# Interface edits to a minibinder against a Caudoviricetes phosphohydrolase

The starting design is a 94-residue minibinder that lays its third and fourth helices against a largely helical surface of a phosphohydrolase from Caudoviricetes. The target sequence may represent a single domain of that protein. All structures here are modelled, and every statement about binding is a prediction drawn from them, not a measurement.

Target sequence: MWKNQEGDKAMTRSPKLEMKAMLFAADAHENQVRKYTGEPYIRHSIEVTSILSTYFPDDSIILAAAALHDVIEDCGVIRETLEDVFGHEVAHLVDEVSDKFSDPVHGNRAKRKALEAHRLSHCSIRAQNIKLADFLSNFPSILFHDESFAKLYAKEKRYLINLFDPKVNPLLLTRVKNMIEYAEKRFTN

Starting design: NLELERIAIEFIKEGEKLQKLGGNFELEESKKHFADIVKRAIDAAKSKNLKLVLEWVLNQIESATEKPDIHVLIRDTAEHMKDILAKLRAKRAQ

In silico complex, binder last:
């Protein structure tokens, strides 16, 4: 195997997609803030990507999709733009994790969340791992600021993760289950 | 924001020097060198989102443990510094 002429193997690799994805997401979320804290929304994108990088440090597709995971849903970005900029695999993964039944035409919240859970249960293992990391980023803030919604959110996500493929990352899944269990023991009522 | 443009240009030039050295550099010294440039970029950036992305980059530089990882990271960061430059120049022209 031939080495790159400019020294170490660093010159034989394509640039990491996740850094390009994060800059794109930062622009897309430019004026968006998190509901409870008022922090820039990009902190959520960074946190989801950072969580996943612990378990999948060499998977640029999952890490790029993690950075972009809300741009279709929140920013009006279309899948075709993501395909043009990041390629099919990243665009497909972001599309998989983007809600499809959020329009009230599909029913009340409970019905729409059940439809999403069944859809996500047939999505890729990468998509399911992204949703696990997404929970870890969202739930603490919800729990701290709005216990009534935290109860509903925990119930919805427990139903969702019980439908996930058993091949999702087991340590990541355990973190999610432990966070739900910890919160459920401390809910008032 | 001319200060951030100058820092981005500095990162790009220093990154090119690193790539030409191949493996002939001290890992921890190079990590500190590029981390210091990124810290100045964080201080100069006016966009909250850009500050946060640069902090994420800084953490990756500080966490790297092998020379090939630093080469890839600095090369990738330099490409994105070029994108940052282009955006800054486009905003200034508006």
């Amino acid at each position: 195997m031939w080495k790159n002429q400019e020294g170490d193997k660093a010159m034989t690799r394509s640039p990491k997609l996740e850094m390009k994805a994060m800059l794109f997401a930062a622009d897309a979320h430019e004026n968006q803030v998190r509901k409870y804290t008022g922090e820039p929304y990009i902190r959520h994108s960074i946190e989801v990507t950072s969580i996943l990088s612990t378990y999948f440090p060499d998977d640029s597709i999952i890490l790029a999709a993690a950075a972009l995971h809300d741009v279709i849903e929140d920013c009006g970005v279309i899948r075709e733009t993501l395909e043009d900029v990041f390629g099919h695999e990243v665009a497909h993964l972001v599309d998989e994790v983007s809600d499809k039944f959020s329009d009230p035409v599909h029913g009340n919240r409970a019905k729409r969340k059940a439809l999403e859970a069944h859809r996500l249960s047939h999505c890729s293992i990468r998509a399911q791992n992204i949703k696990l990391a997404d929970f870890l980023s969202n739930f603490p803030s919800i729990l701290f600021h709005d216990e009534s919604f935290a109860k509903l959110y925990a119930k919805e996500k427990r139903y969702l993760i019980n439908l996930f493929d058993p091949k999702v990352n087991p340590l990541l899944l355990t973190r999610v289950k432990n966070m739900i269990e910890y919160a459920e023991k401390r809910f008032t009522n | 924001n001319l200060e951030l443009e100058r820092i981005a240009i500095e990162f790009i030039k220093e990154g090119e020097k690193l790539q030409k050295l191949g493996g002939n550099f001290e890992l921890e010294e190079s990590k500190k060198h590029f981390a210091d440039i990124v810290k100045r970029a964080i201080d100069a950036a006016k966009s909250k989102n850009l500050k946060l992305v640069l902090e994420w980059v800084l953490n990756q530089i500080e966490s790297a443990t092998e020379k090939p990882d630093i080469h890839v990271l600095i090369r990738d960061t330099a490409e994105h510094m070029k994108d940052i430059l282009a955006k800054l120049r486009a905003k200034r022209a508006q």

On binder helix 3, Trp56 rests against target Glu18, Met19, Met22 and Ile46, while Val53 and Val57 between them cover target Met19, Met22 and Leu23. Binder Leu52 meets target Pro40, Ile42 and Arg43, and binder Asn49 hydrogen-bonds to the backbone of target Ala26. On helix 4, Asp76 and His80 hydrogen-bond to the target backbone at Lys16 and Lys20, respectively, and Lys87 forms a salt bridge with target Asp27.

Each step edits the best binder so far, called the incumbent, and is judged against it.

## Step 1: Q60R and K87V

The variant carrying Q60R and K87V is predicted to bind the target worse than the starting design. Binder Gln60, on helix 3, only grazes target Met19, whereas arginine there forms a salt bridge with target Glu18. On helix 4, valine at 87 gives up the salt bridge to target Asp27 and finds no lasting contact. The new ion pair may not repay the loss of the old one, although the two edits cannot be weighed separately. Neither is kept.

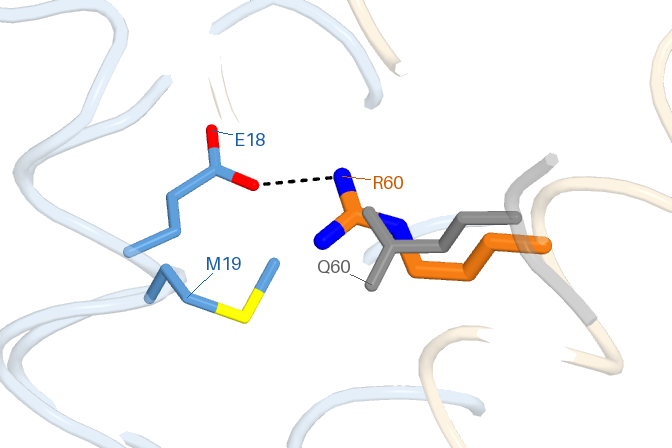
Q60R is shown with target Glu18 and Met19, with the old side chain in gray, the new one in orange and target residues in blue. In every panel, a dashed line is a polar contact in that particular model; some don't hold up in repeat predictions, and the text doesn't count them.

## Step 2: L52P

What L52P does to predicted binding is weaken it greatly. Proline at this helix 3 position still touches target Ile42 and Arg43 but loses Pro40, and the binder shifts on the target. New polar contacts appear, including a salt bridge from binder Glu55 to target Arg43, while binder Asn49 loses its hold on target Ala26 and Ile42. Proline is shorter than leucine and lacks the amide hydrogen that a helix uses, so it probably disturbs both the packing and the helix. Leu52 stays.

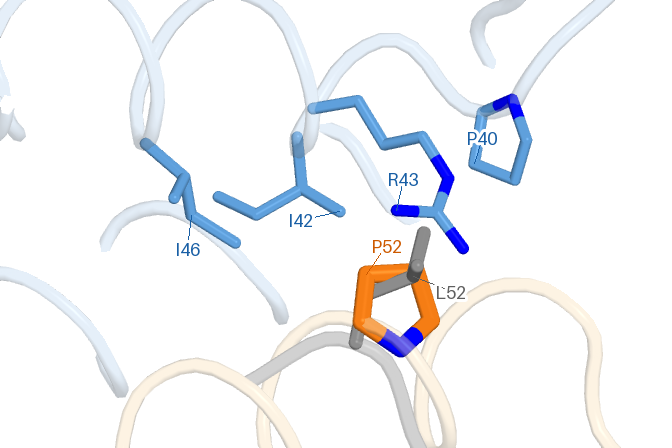
L52P is shown with target Pro40, Ile42, Arg43 and Ile46.

## Step 3: H71F

For the H71F variant, the computed result is a gain in binding over the incumbent. Binder His71, on helix 4, has no persistent partner, but phenylalanine lies against target Trp2 and Met11. A nonpolar aromatic ring suits the indole and thioether of these side chains, which plausibly explains the gain. Elsewhere, binder Asn49 adds a hydrogen bond to the backbone of target His29, and binder Lys48 leaves target Pro40. H71F is carried forward.

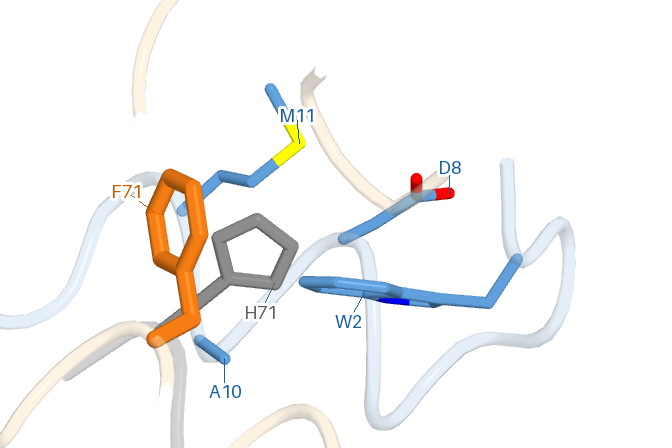
H71F is shown with target Trp2, Asp8, Ala10 and Met11.

## Step 4: L4A and L73V

The binder is changed by L4A and L73V, and what follows is a large impairment of modelled binding. In the incumbent, neither Leu4 on helix 1 nor Leu73 on helix 4 holds a stable contact with the target, and nor do their replacements. Nearby, however, binder Pro68 loses target Trp2 and binder Val72 loses target Ala10. Shortening two leucines may loosen the binder's own packing, but contacts at the edited sites do not explain the result. Both edits are dropped.

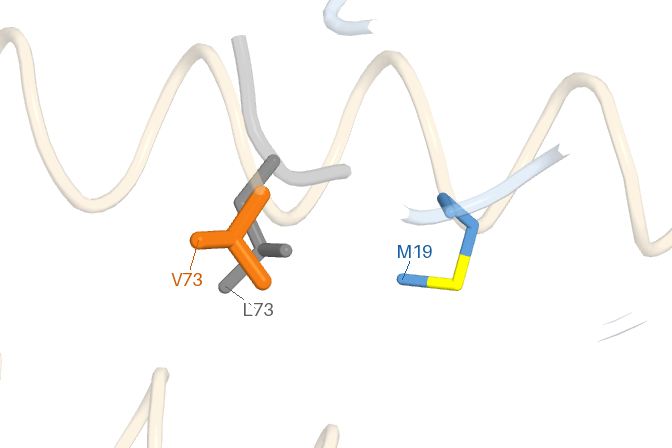
L73V is shown with target Met19.

## Step 5: L52I and K87A

With L52I and K87A, predicted affinity sinks below that of the incumbent. Isoleucine at 52 reaches the same target residues as leucine: Pro40, Ile42 and Arg43. Alanine at 87 removes the salt bridge to target Asp27. That loss is the more visible explanation, but a β-branched side chain in helix 3 could also carry a cost. The incumbent stands.

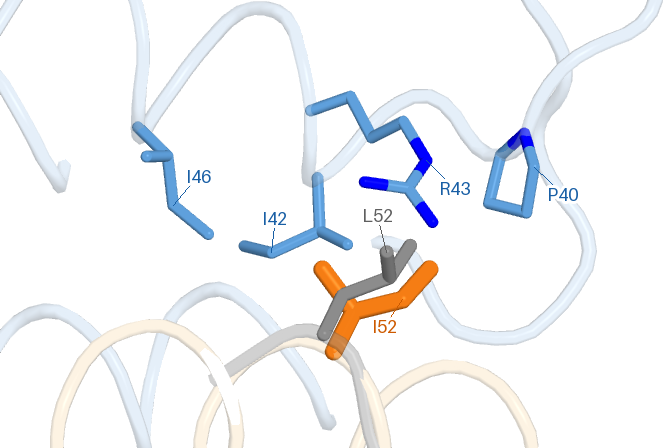
L52I is shown with target Pro40, Ile42, Arg43 and Ile46.

## Step 6: K13E

Computed against the incumbent, K13E comes out about flat for binding. Binder position 13 lies on helix 1, where neither lysine nor glutamate engages the target. The charge reversal is probably too remote to matter, and it is not retained.

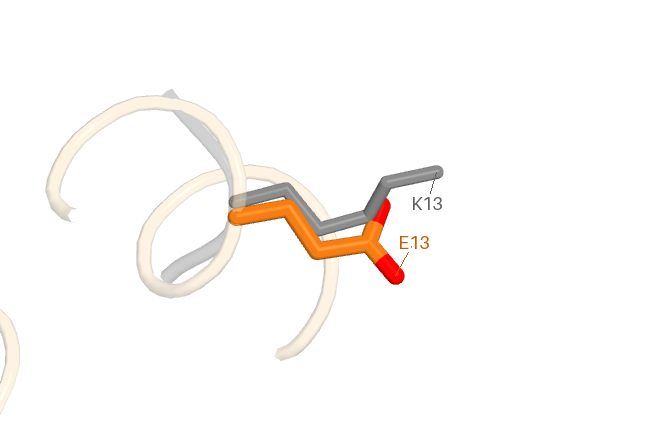
K13E is shown, with no target residue near enough to be drawn.

## Step 7: L52A and K87E

The variant carrying L52A and K87E is predicted to bind far worse than the incumbent. Alanine at 52 keeps only target Arg43, abandoning Pro40 and Ile42. Glutamate at 87 puts a negative charge beside target Asp27, where lysine supplied a positive one. The binder also moves, and its Phe71 loses target Met11. Reduced nonpolar coverage and charge repulsion may both contribute. Neither edit is kept.

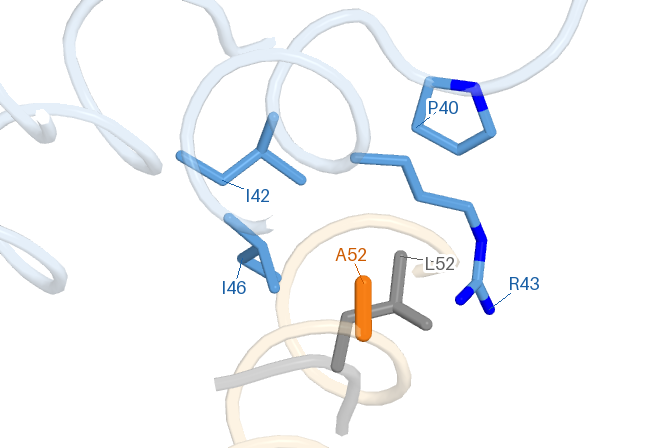
L52A is shown with target Pro40, Ile42, Arg43 and Ile46.

## Step 8: F71W

The effect of F71W is to weaken predicted binding. Phenylalanine sits against target Trp2 and Met11, whereas tryptophan settles on no target residue. Binder Arg75 also loses its hydrogen bond to the backbone of target Arg13. Aromatic character alone therefore seems insufficient, and the larger ring may fit this site poorly. Phe71 stays.

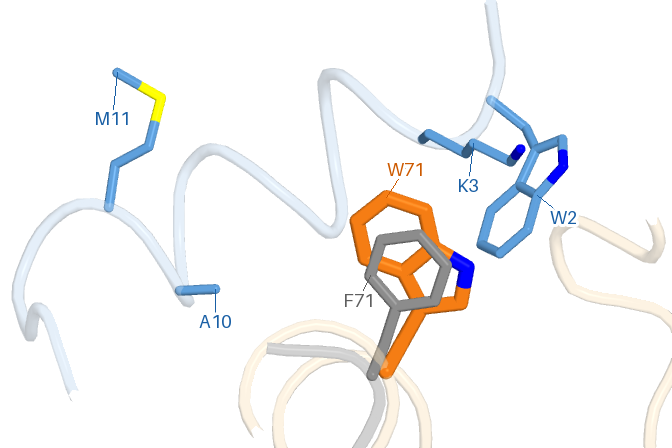
F71W is shown with target Trp2, Lys3, Ala10 and Met11.

## Step 9: L18H

For L18H, the modelled result is approximate parity with the incumbent. Neither leucine nor histidine at this helix 1 position makes a sustained contact with the target. Binder Lys48 regains target Pro40 without evident benefit, and the edit is not adopted.

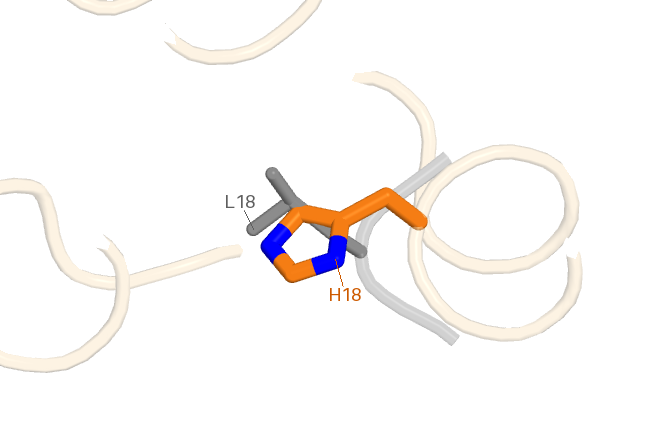
L18H is shown, with no target residue within drawing range.

## Step 10: F71Y and V72I

The binder is changed by F71Y and V72I, with essentially no net effect on predicted binding. Tyrosine, like tryptophan, fails to keep the contacts with target Trp2 and Met11. Next to it, isoleucine at 72 meets target Pro15, where valine met Ala10 and Arg13. Binder Leu73 also gains target Met19, and binder Gln60 hydrogen-bonds to target Arg13. These additions may offset what is lost at 71. The incumbent is unchanged.

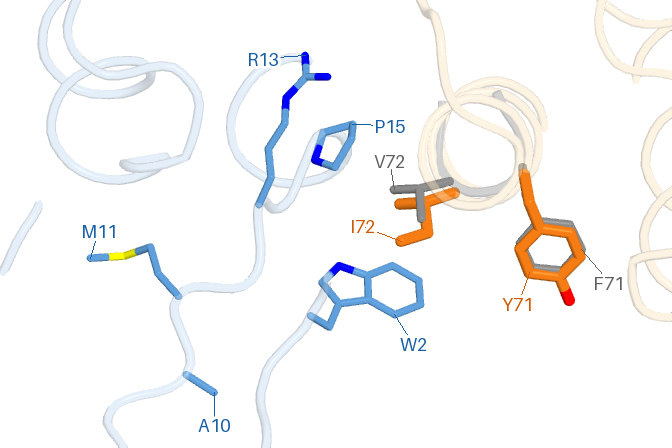
V72I and F71Y are shown with target Trp2, Ala10, Met11, Arg13 and Pro15.

## Step 11: Q60L and H80L

With Q60L and H80L, expected affinity rises far above that of the incumbent. Binder Gln60 has no regular target contact in the incumbent, and leucine there only brushes target Met19. Leucine at 80 retains histidine's contacts with target Met19 and Leu23 but not Lys20. Along helix 4, Leu73, Asp76 and Lys87 gain packing against target Pro15, Lys16 and Leu23, respectively. Some contacts lapse, including binder Phe71 with target Met11 and binder Val53 with target Leu23.

Both edits replace polar side chains with aliphatic ones near target Met19, which plausibly suits this hydrophobic surface and helps helix 4 settle. Neither is tested alone, so the gain belongs to the pair. Both are carried forward alongside H71F.

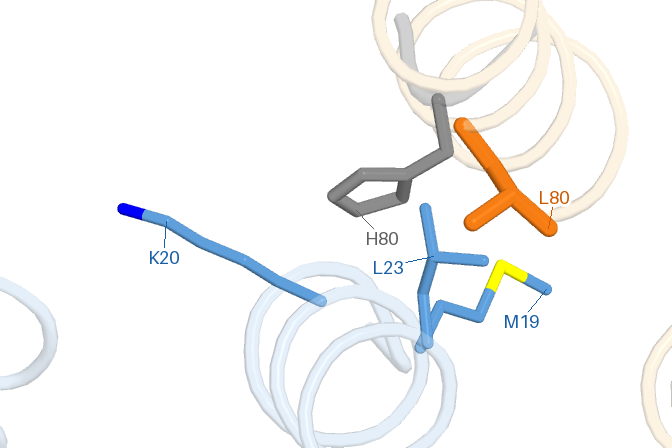
H80L is shown with target Met19, Lys20 and Leu23.

## Step 12: V53L

Computed against the new incumbent, V53L is roughly neutral for binding. Valine on helix 3 touches target Met22, and the longer leucine reaches Leu23 as well. However, binder Val57 and Leu80 both lose target Met19, and binder Leu73 loses target Pro15. The extra bulk appears to redistribute packing without improving it. Val53 stays.

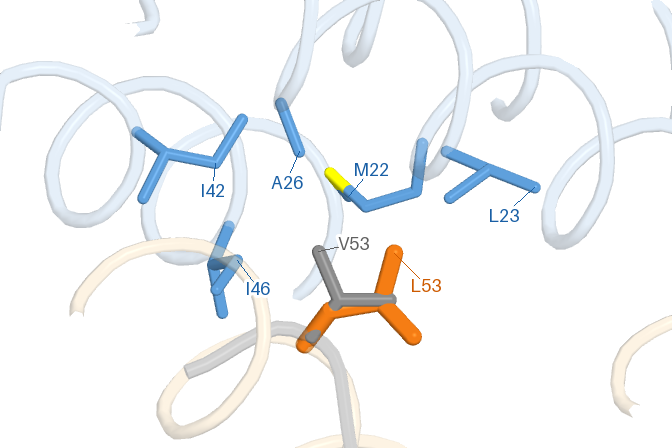
V53L is shown with target Met22, Leu23, Ala26, Ile42 and Ile46.

## Step 13: D83G and K87L

The variant carrying D83G and K87L is predicted to bind about as well as the incumbent. Binder Asp83, on helix 4, only skims target Lys20 and Leu23, and glycine remains marginally in touch with Leu23. Leucine at 87 rests against target Asp27 but cannot form a salt bridge, and binder Lys91 forms one instead. This handover may explain why removing Lys87 is tolerated here. The edits are not kept.

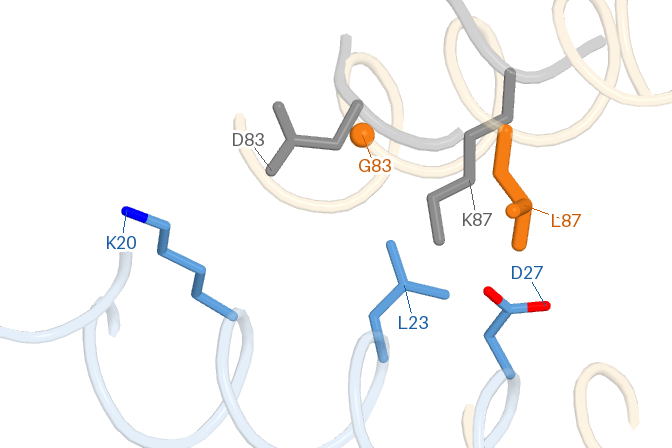
K87L and D83G are shown with target Lys20, Leu23 and Asp27.

## Step 14: N49F and L52D

Together, N49F and L52D sharply weaken modelled binding. Phenylalanine at 49 lies against target Ala26 and Glu30, but its ring cannot reproduce asparagine's hydrogen bonds to the target backbone at Ala26 and His29. Aspartate at 52 gains a salt bridge with target Arg43 while losing Pro40 and Ile42. The pair seems to mismatch both sites, putting a nonpolar group by exposed backbone and a charge by nonpolar side chains, although either edit could dominate. Both are discarded.

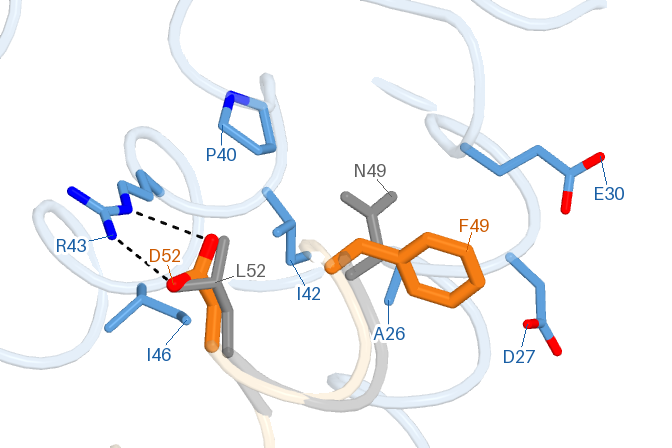
N49F and L52D are shown with target Ala26, Asp27, Glu30, Pro40, Ile42, Arg43 and Ile46.

## Step 15: W56N and D76N

With W56N and D76N, predicted affinity falls far below that of the incumbent. Binder Trp56 spans target Glu18, Met19, Met22 and Ile46, of which the small, polar asparagine retains only Ile46. Asparagine at 76 touches target Pro15 and Met19 but lacks aspartate's hydrogen bonds to target Ser14 and the backbone of Lys16. A carboxylate is well suited to the start of a target helix, so this loss may matter along with that of the indole. The incumbent is retained.

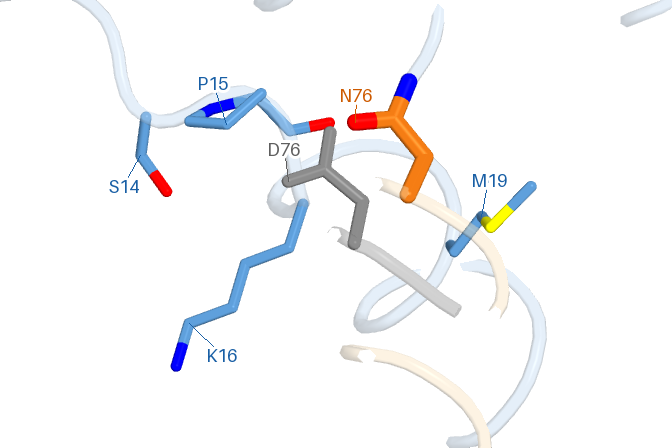
D76N is shown with target Ser14, Pro15, Lys16 and Met19.

## The design with Q60L, H71F and H80L

The best design overall is the one produced in step 11, carrying Q60L, H71F and H80L. It is predicted to bind far better than the starting design, and its interface is modelled with confidence.

Final design: NLELERIAIEFIKEGEKLQKLGGNFELEESKKHFADIVKRAIDAAKSKNLKLVLEWVLNLIESATEKPDIFVLIRDTAELMKDILAKLRAKRAQ

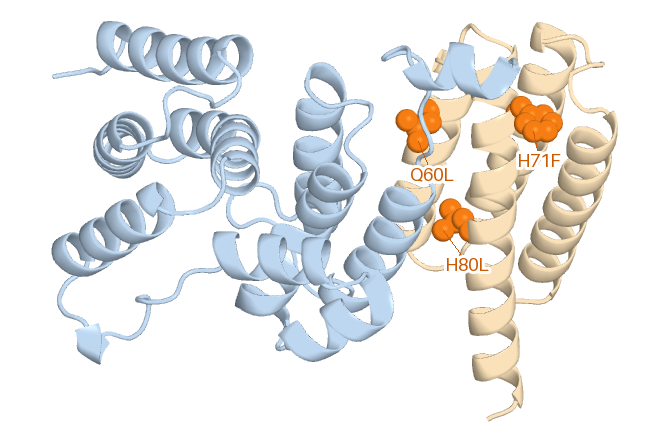
The whole final complex is shown with the target in pale blue, the binder in pale orange and the side chains changed by Q60L, H71F and H80L as orange spheres.

The predictions favor a binder that covers target Met19, Met22, Leu23 and Ile46 with nonpolar side chains. Binder Trp56 lies at the center, supported by Val53, Val57 and Ile84, and leucines at 60 and 80 are favored as a pair. Leu52 extends the coverage to target Pro40 and Ile42. Every variant replacing it fares worse, although only proline is tested alone. At binder position 71, phenylalanine is preferred to histidine or tryptophan, even though its contacts are not persistent in the final model.

Around this patch, the favored designs keep specific polar partners: Asn49 for the target backbone at Ala26 and His29, Asp76 for target Ser14 and Lys16, and a lysine within reach of target Asp27. The predictions argue against proline in helix 3, small or charged residues at 52, and a negative charge facing target Asp27. They also disfavor shrinking binder Trp56, Leu4 and Leu73. Apart from proline, these cautions rest on paired edits.